# Substitutions in a nanobody designed against a Dyadobacter ferric uptake regulator

The target is a ferric uptake regulator family protein from Dyadobacter.

Target sequence: MSIEEQILLYFDENNLRRSSKKILVAKYLTAYQTEVAAETLWIMIRQKRMNISIASVYQALKWLVDLGYATKILKGRKTLYQIKETTPLSN

Starting nanobody (numbered sequentially, without an antibody scheme): QVQLVESGGGLVQAGGSLRLSCAASGFTSDRYVTWWYRQAPGKEREWVAAILTSDGSTWYADSVKGRFTISRDNAKNTVYLQMNSLKPEDTAVYYCNVAELFDDGSVKEYWGQGTQVTVSA

Computed backbone of the complex, before any changes:
């Protein structure tokens, strides 16, 4: 099961409305495949003309880390994020 | 008090060059992002280029890659947009947009007043 599918399932299982901003940030973080700063993700999303605030990006990243979908990595004074690899449920 | 001062616009013939400046003052953070946007009459505002101070990374719209260069002078808190090989379709009002990033995760955004660039055939 992909990270996106796990996120959608999380919303359904907890009777929560799906957050398009959280899903969007997860997609971009997944596409990066490596560690990345929140600001870099925000710039990448904005250059596609998608309206998202940097505050929403920070909130989405915190949420992904809190739920265990992503890792927060500290390198000196830089804070980076990386999506976790997960085993598909059917495997 | 934060101020953004844009300069460098004007009239130029096709094939010519201009350099736009966005000078920032009054920031209390050393981390910020500067974008250049442009808006031609009757069109939506479009992104042109971006630079991030924390690592110096730059990004460009496909329509300007290889012709425009964004750079910064950290000592002057000034971001430049060097525009070479200008075309009539580059005619627009160019806007500087700055996001000041704070350690507590808050952001303040500022827009310049815009500077006209006109490229004659």
């Amino acid at each position: 099961m992909s990270i996106e599918e796990q996120i959608l399932l999380y919303f359904d299982e907890n009777n929560l409305r799906r957050s398009s901003k959280k899903i969007l940030v997860a997609k971009y973080l997944t596409a990066y495949q490596t560690e990345v700063a929140a600001e870099t993700l925000w710039i990448m999303i904005r250059q596609k003309r998608m309206n998202i605030s940097i505050a929403s990006v920070y909130q989405a990243l915190k949420w992904l880390v809190d739920l265990g979908y992503a890792t927060k990595i500290l390198k000196g004074r830089k804070t980076l994020y990386q999506i976790k690899e997960t085993t598909p449920l059917s495997n | 008090q934060v101020q953004l001062v844009e300069s460098g616009g004007g009239l130029v013939q096709a094939g010519g060059s201009l350099r736009l400046s966005c000078a920032a003052s009054g920031f209390t953070s050393d981390r910020y992002v500067t974008w250049w946007y442009r808006q031609a009459p009757g069109k939506e505002r479009e992104w042109v280029a971006a630079i991030l101070t924390s690592d110096g990374s730059t990004w460009y719209a496909d329509s300007v890659k290889g012709r425009f260069t964004i750079s910064r002078d950290n000592a002057k808190n000034t971001v430049y947009l060097q525009m070479n090989s200008l075309k009539p379709e580059d005619t627009a009002v160019y806007y500087c947009n700055v996001a000041e990033l704070f350690d507590d995760g808050s952001v303040k955004e500022y827009w310049g007043q815009g500077t006209q660039v006109t490229v004659s055939a």

All structures and binding changes here are computational predictions, not experimental observations.

## G105V and V107L

Carrying G105V and V107L in CDR3, the binder forms a weaker predicted interaction with the target than the starting design does. Both substitutions add hydrophobic bulk, but neither design settles into a reliable pose, so contacts cannot explain the drop. The starting design remains the baseline.

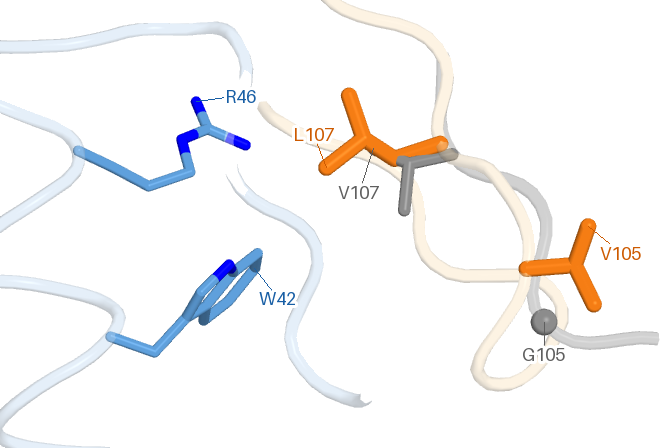
G105V and V107L near target W42 and R46, with the old binder laid onto the new pose, old side chains gray, new ones orange and target residues blue. Each close-up shows one of several predicted models, with close polar atoms joined by dashes; only those that persist from model to model count as bonds in the text.

## V107L

Bearing V107L alone, the binder is predicted to bind less strongly. The pose is still uncertain, but the longer side chain is evidently unhelpful even without G105V. Valine stays.

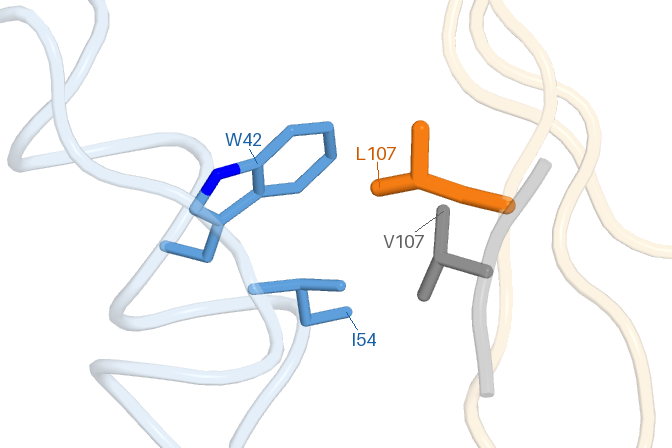
V107L with target W42 and I54.

## L52H and A99P

The L52H/A99P variant's predicted engagement with the target likely fades. Histidine makes CDR2 more polar and proline constrains CDR3, but with no dependable pose, neither can be singled out. Both are dropped.

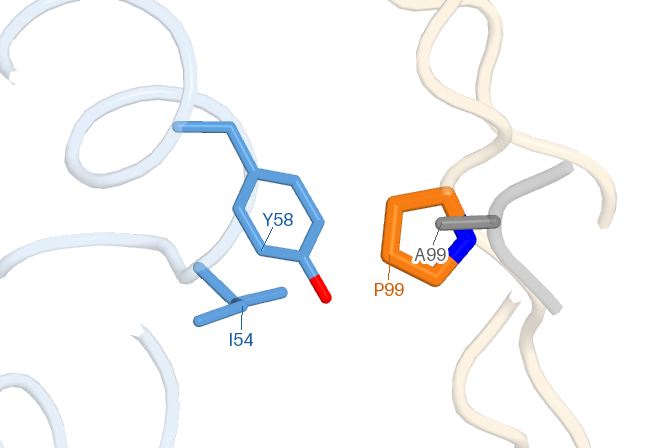
A99P near target I54 and Y58, with the old binder laid onto the new pose.

## E109K

E109K is a predicted loss for binding. It turns a negative charge in CDR3 positive, though the binder's placement is too uncertain to identify a partner for either side chain. The baseline keeps its glutamate.

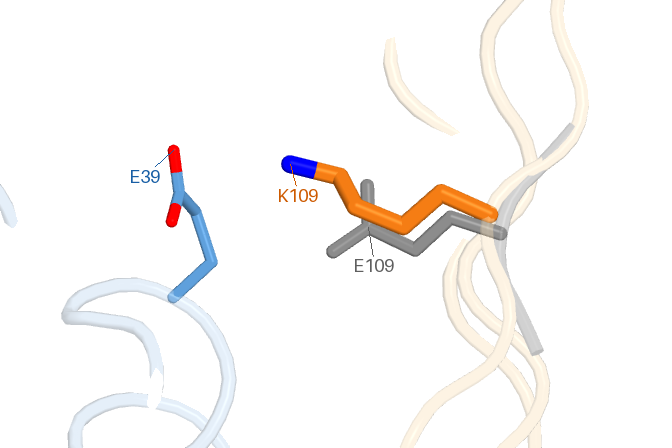
E109K near target E39, with the old binder laid onto the new pose.

## L52F and G105P

Introduced together, L52F and G105P are a predicted improvement, and the binder now takes up a well-defined pose. F52 in CDR2 rests against E39 and I43 on a target helix, while P105 in CDR3 meets the target's Y58.

Phenylalanine offers a broad nonpolar face, and replacing glycine with proline may stiffen the loop in a useful shape. Either or both could be responsible. This variant becomes the baseline.

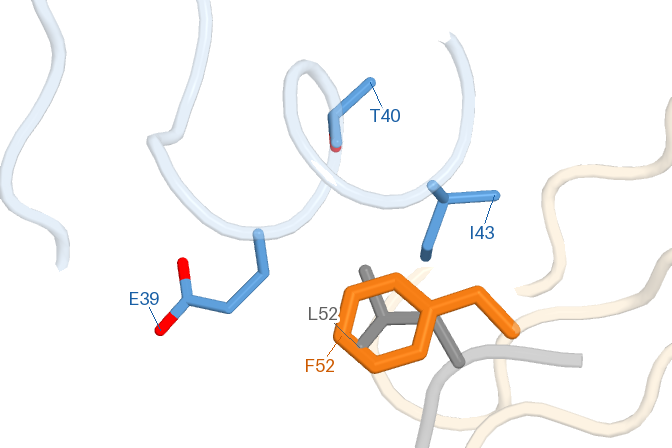
L52F with target E39, T40 and I43.

## W35S and L101Y

Carrying W35S and L101Y, the binder forms a far weaker predicted interaction than the baseline. W35 in CDR1 had lain against the target's W42, I43 and R46, and L101 in CDR3 against its E39. With one side chain shrunk and the other enlarged, the defined pose disappears. This pair alone cannot show which matters, and it is discarded.

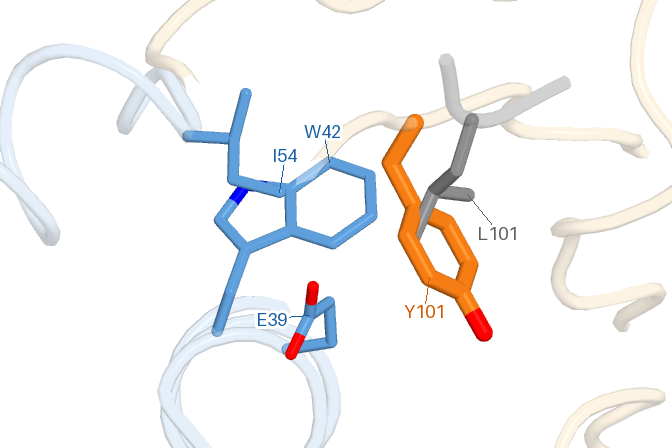
L101Y near target E39, W42 and I54, with the variant laid onto the earlier pose.

## E109L

Bearing E109L, the binder is expected to bind much less strongly. In the baseline, E109 forms a salt bridge with the target's R46. Leucine cannot pair with that charge, and the pose becomes uncertain. Together with the earlier lysine result, this suggests that the position needs its negative charge, so E109 stays.

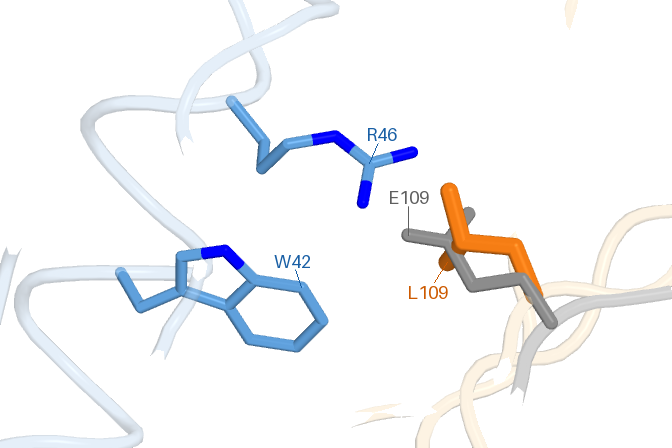
E109L near target W42 and R46, with the variant laid onto the earlier pose.

## R31Y, W35D and L101G

The R31Y/W35D/L101G variant's predicted engagement likely fades sharply. The salt bridge from R31 in CDR1 to the target's E39 is removed, a charge replaces W35 beside the target's nonpolar W42 and I43, and position 101 loses its side chain. No reliable pose survives. Any of the three could contribute, and none is kept.

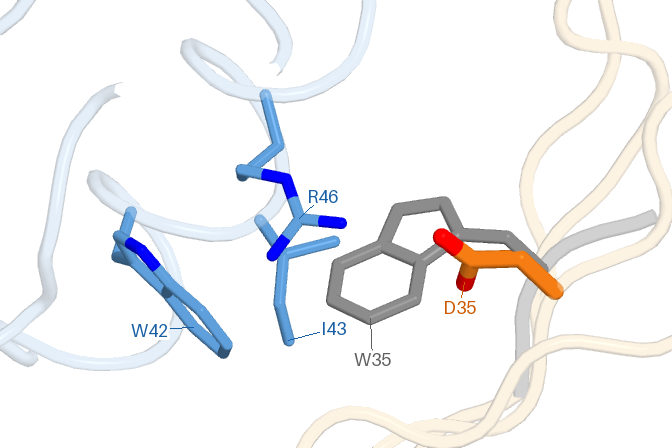
W35D near target W42, I43 and R46, with the variant laid onto the earlier pose.

## L101Y

L101Y on its own is a large predicted loss for binding. Leucine had nestled against the target's E39, whereas tyrosine leaves the binder without a clear placement, perhaps because its rigid ring fits poorly there. This substitution is enough to account for the earlier W35S/L101Y result, leaving the effect of W35S open. L101 stays.

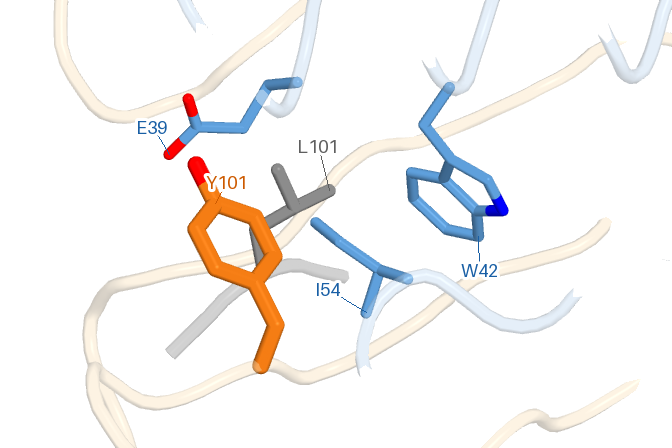
L101Y with target E39, W42 and I54.

## F52L, N97W and V107N

Introduced into the baseline, F52L, N97W and V107N are a predicted setback. Back as leucine, position 52 keeps the target's I43 but lets go of E39. In CDR3, N97W trades a hydrogen bond to the target's R46 for contact with M50, and V107N retains target I54 but loses W42.

Elsewhere, the binder's L101 reaches W42, but its P105 leaves Y58 and its W111 leaves M50. The losses seem to outweigh the gains, and the baseline stands.

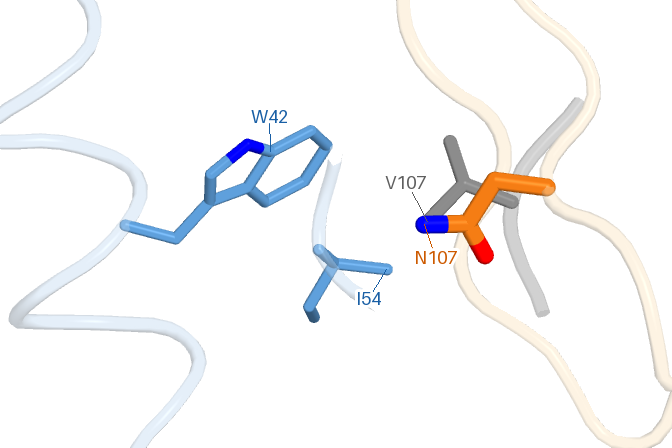
V107N with target W42 and I54.

## Y32R, V107A and K108R

Carrying Y32R, V107A and K108R, the binder forms a stronger predicted interaction than the baseline. Positions 32 in CDR1 and 108 in CDR3 make no lasting target contact before or after. The smaller A107 keeps the target's W42 and gives up I54, while the binder's L101 gains contact with W42.

Trimming position 107 may let CDR3 settle more comfortably, although the arginines could also act indirectly. All three carry forward.

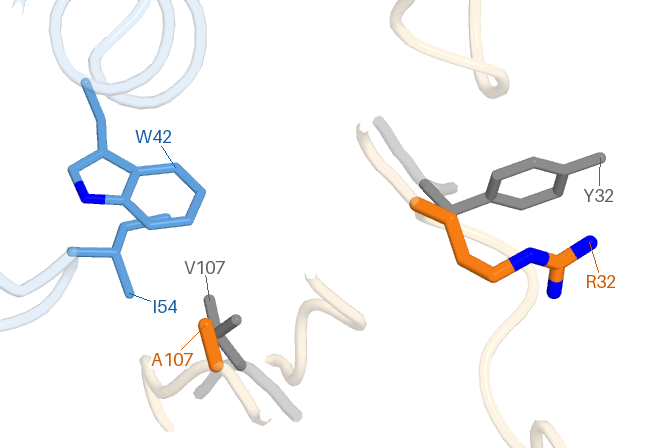
V107A and Y32R with target W42 and I54.

## W59Q

Bearing W59Q in CDR2, the binder is predicted to bind less strongly. Tryptophan had covered the target's I43, whereas glutamine hydrogen-bonds to its Q47, and the framework's R45 picks up target M50. These new contacts apparently do not repay the loss of a large ring over a hydrophobic residue. W59 is retained.

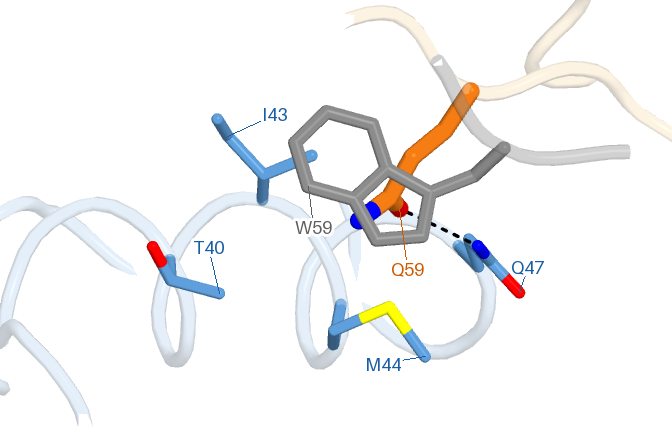
W59Q with target T40, I43, M44 and Q47.

## W35S

The W35S variant's predicted engagement with the target likely intensifies. W35 had touched the target's W42, I43, R46 and Q47 and hydrogen-bonded to the backbone of I43, while serine only grazes I43.

The pose shifts, however. The binder's D30 forms a salt bridge with the target's R77, and its R31 leaves E39 to lie against R77, despite their like charges. Binder residues L101 and A107 both lose W42. One reading is that the bulky tryptophan had held the binder away from a better overall fit, so many contacts need not mean a useful residue. This is the new baseline.

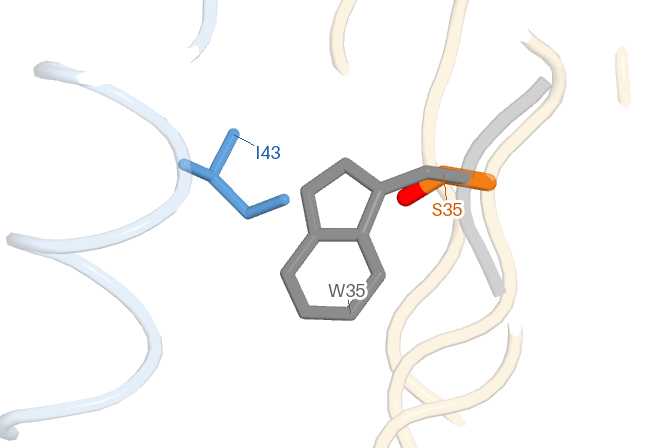
W35S near target I43, with the old binder laid onto the new pose.

## R31I, L101G and A107L

The combination of R31I, L101G and A107L is a large predicted loss. I31 removes the like-charge pairing with the target's R77 but makes no steady contact, G101 gives up target E39, and L107 adds A55 to its contacts with target I54 and Y58.

The pose moves again. The binder gains an R32 salt bridge to E39, along with contacts from W47 to R46 and from P105 to K62. However, its V33 loses I43, and its Y37 loses both packing and a hydrogen bond with R46. Glycine at 101 and leucine at 107 have each appeared in weaker variants before, making both suspects. The baseline is unchanged.

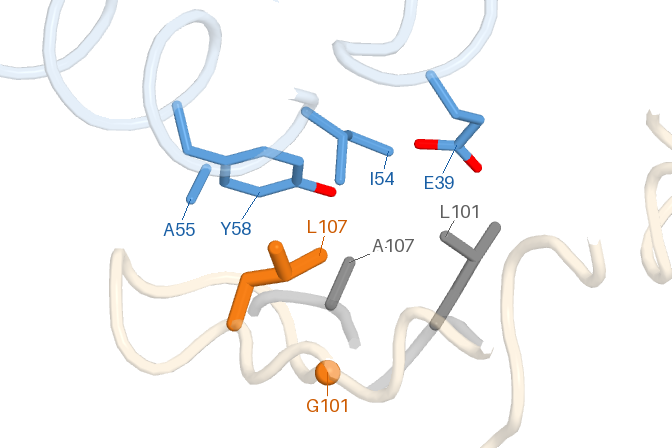
A107L and L101G with target E39, I54, A55 and Y58.

## R31S and A107S

Introduced together, R31S and A107S are a predicted improvement. S31 has no steady target contact, ending the close approach to the target's positive R77. S107 stays against target I54 and Y58, as alanine did.

Around them, the binder's L101 gains I54, its P105 exchanges T79 for Q59, and its D103 hydrogen-bonds to T79 on a target strand. Both D30 and D103 lose salt bridges to R77. Relieved repulsion and a better-seated CDR3 are plausible explanations, though neither substitution is tested alone. Both join the baseline.

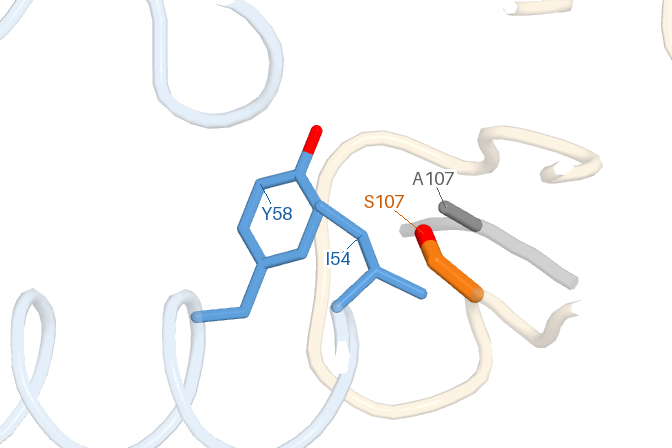
A107S with target I54 and Y58.

## F52W and P105F

Carrying F52W and P105F, the binder forms a far weaker predicted interaction than the baseline. F52 had fitted against the target's E39, T40 and I43, and P105 against its Y58 and Q59. With larger rings at both sites, the pose is no longer defined. Crowding or the loss of proline's rigidity could be responsible, and neither substitution is kept.

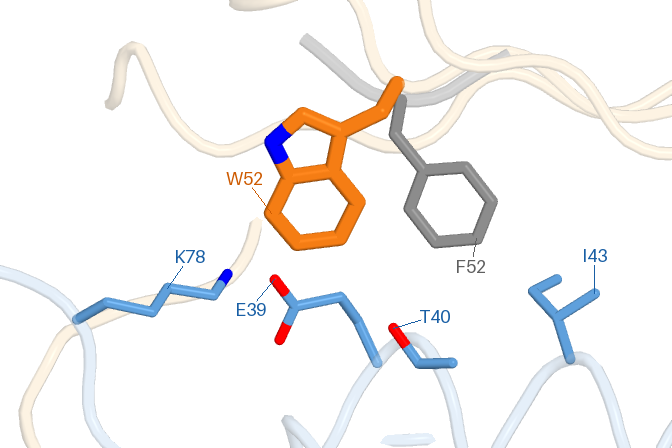
F52W near target E39, T40, I43 and K78, with the variant laid onto the earlier pose.

## What this target wants from a binder

The best design carries R31S, Y32R, W35S, L52F, G105P, V107S and K108R. It has a well-defined modelled interface and is predicted to bind far more strongly than the start.

Final sequence: QVQLVESGGGLVQAGGSLRLSCAASGFTSDSRVTSWYRQAPGKEREWVAAIFTSDGSTWYADSVKGRFTISRDNAKNTVYLQMNSLKPEDTAVYYCNVAELFDDPSSREYWGQGTQVTVSA

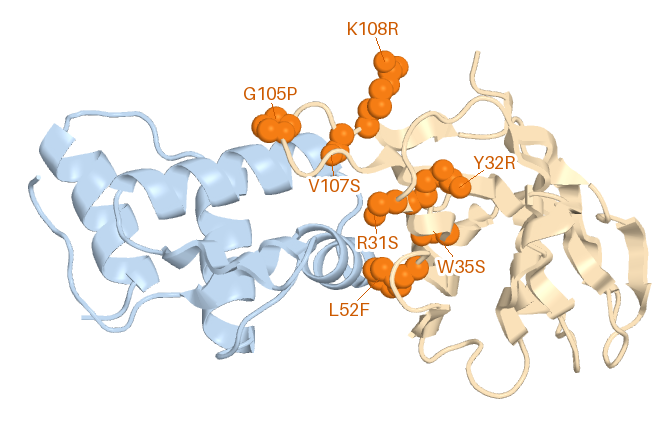
The final complex, with the target pale blue, the binder pale orange and side chains that differ from the start as orange spheres.

The predictions favor nonpolar cover for the target helix around I43, supplied by the binder's V33, W47, A50, F52 and W59. Tryptophan is preferred to glutamine at 59, and phenylalanine looks best at 52, although that position only ever changes alongside others.

The target's R46 calls for polar partners: a salt bridge from E109 and a hydrogen bond from the framework's Y37. Nearby, the binder's Y37, R45 and W111 surround target M50, and its A99 meets W42.

Along the target surface running from I54 to Q59, the favored CDR3 has leucine at 101, proline at 105 and a small residue at 107, with D103 hydrogen-bonding to target T79. In CDR1, serine at 35 appears to allow a better fit than tryptophan.

The predictions argue against removing the negative charge at 109, placing tyrosine at 101 or putting leucine at 107. More tentatively, since the evidence comes from combined substitutions, they also disfavor glycine at 101, larger rings at 52 and 105, and a positive charge beside the target's R77.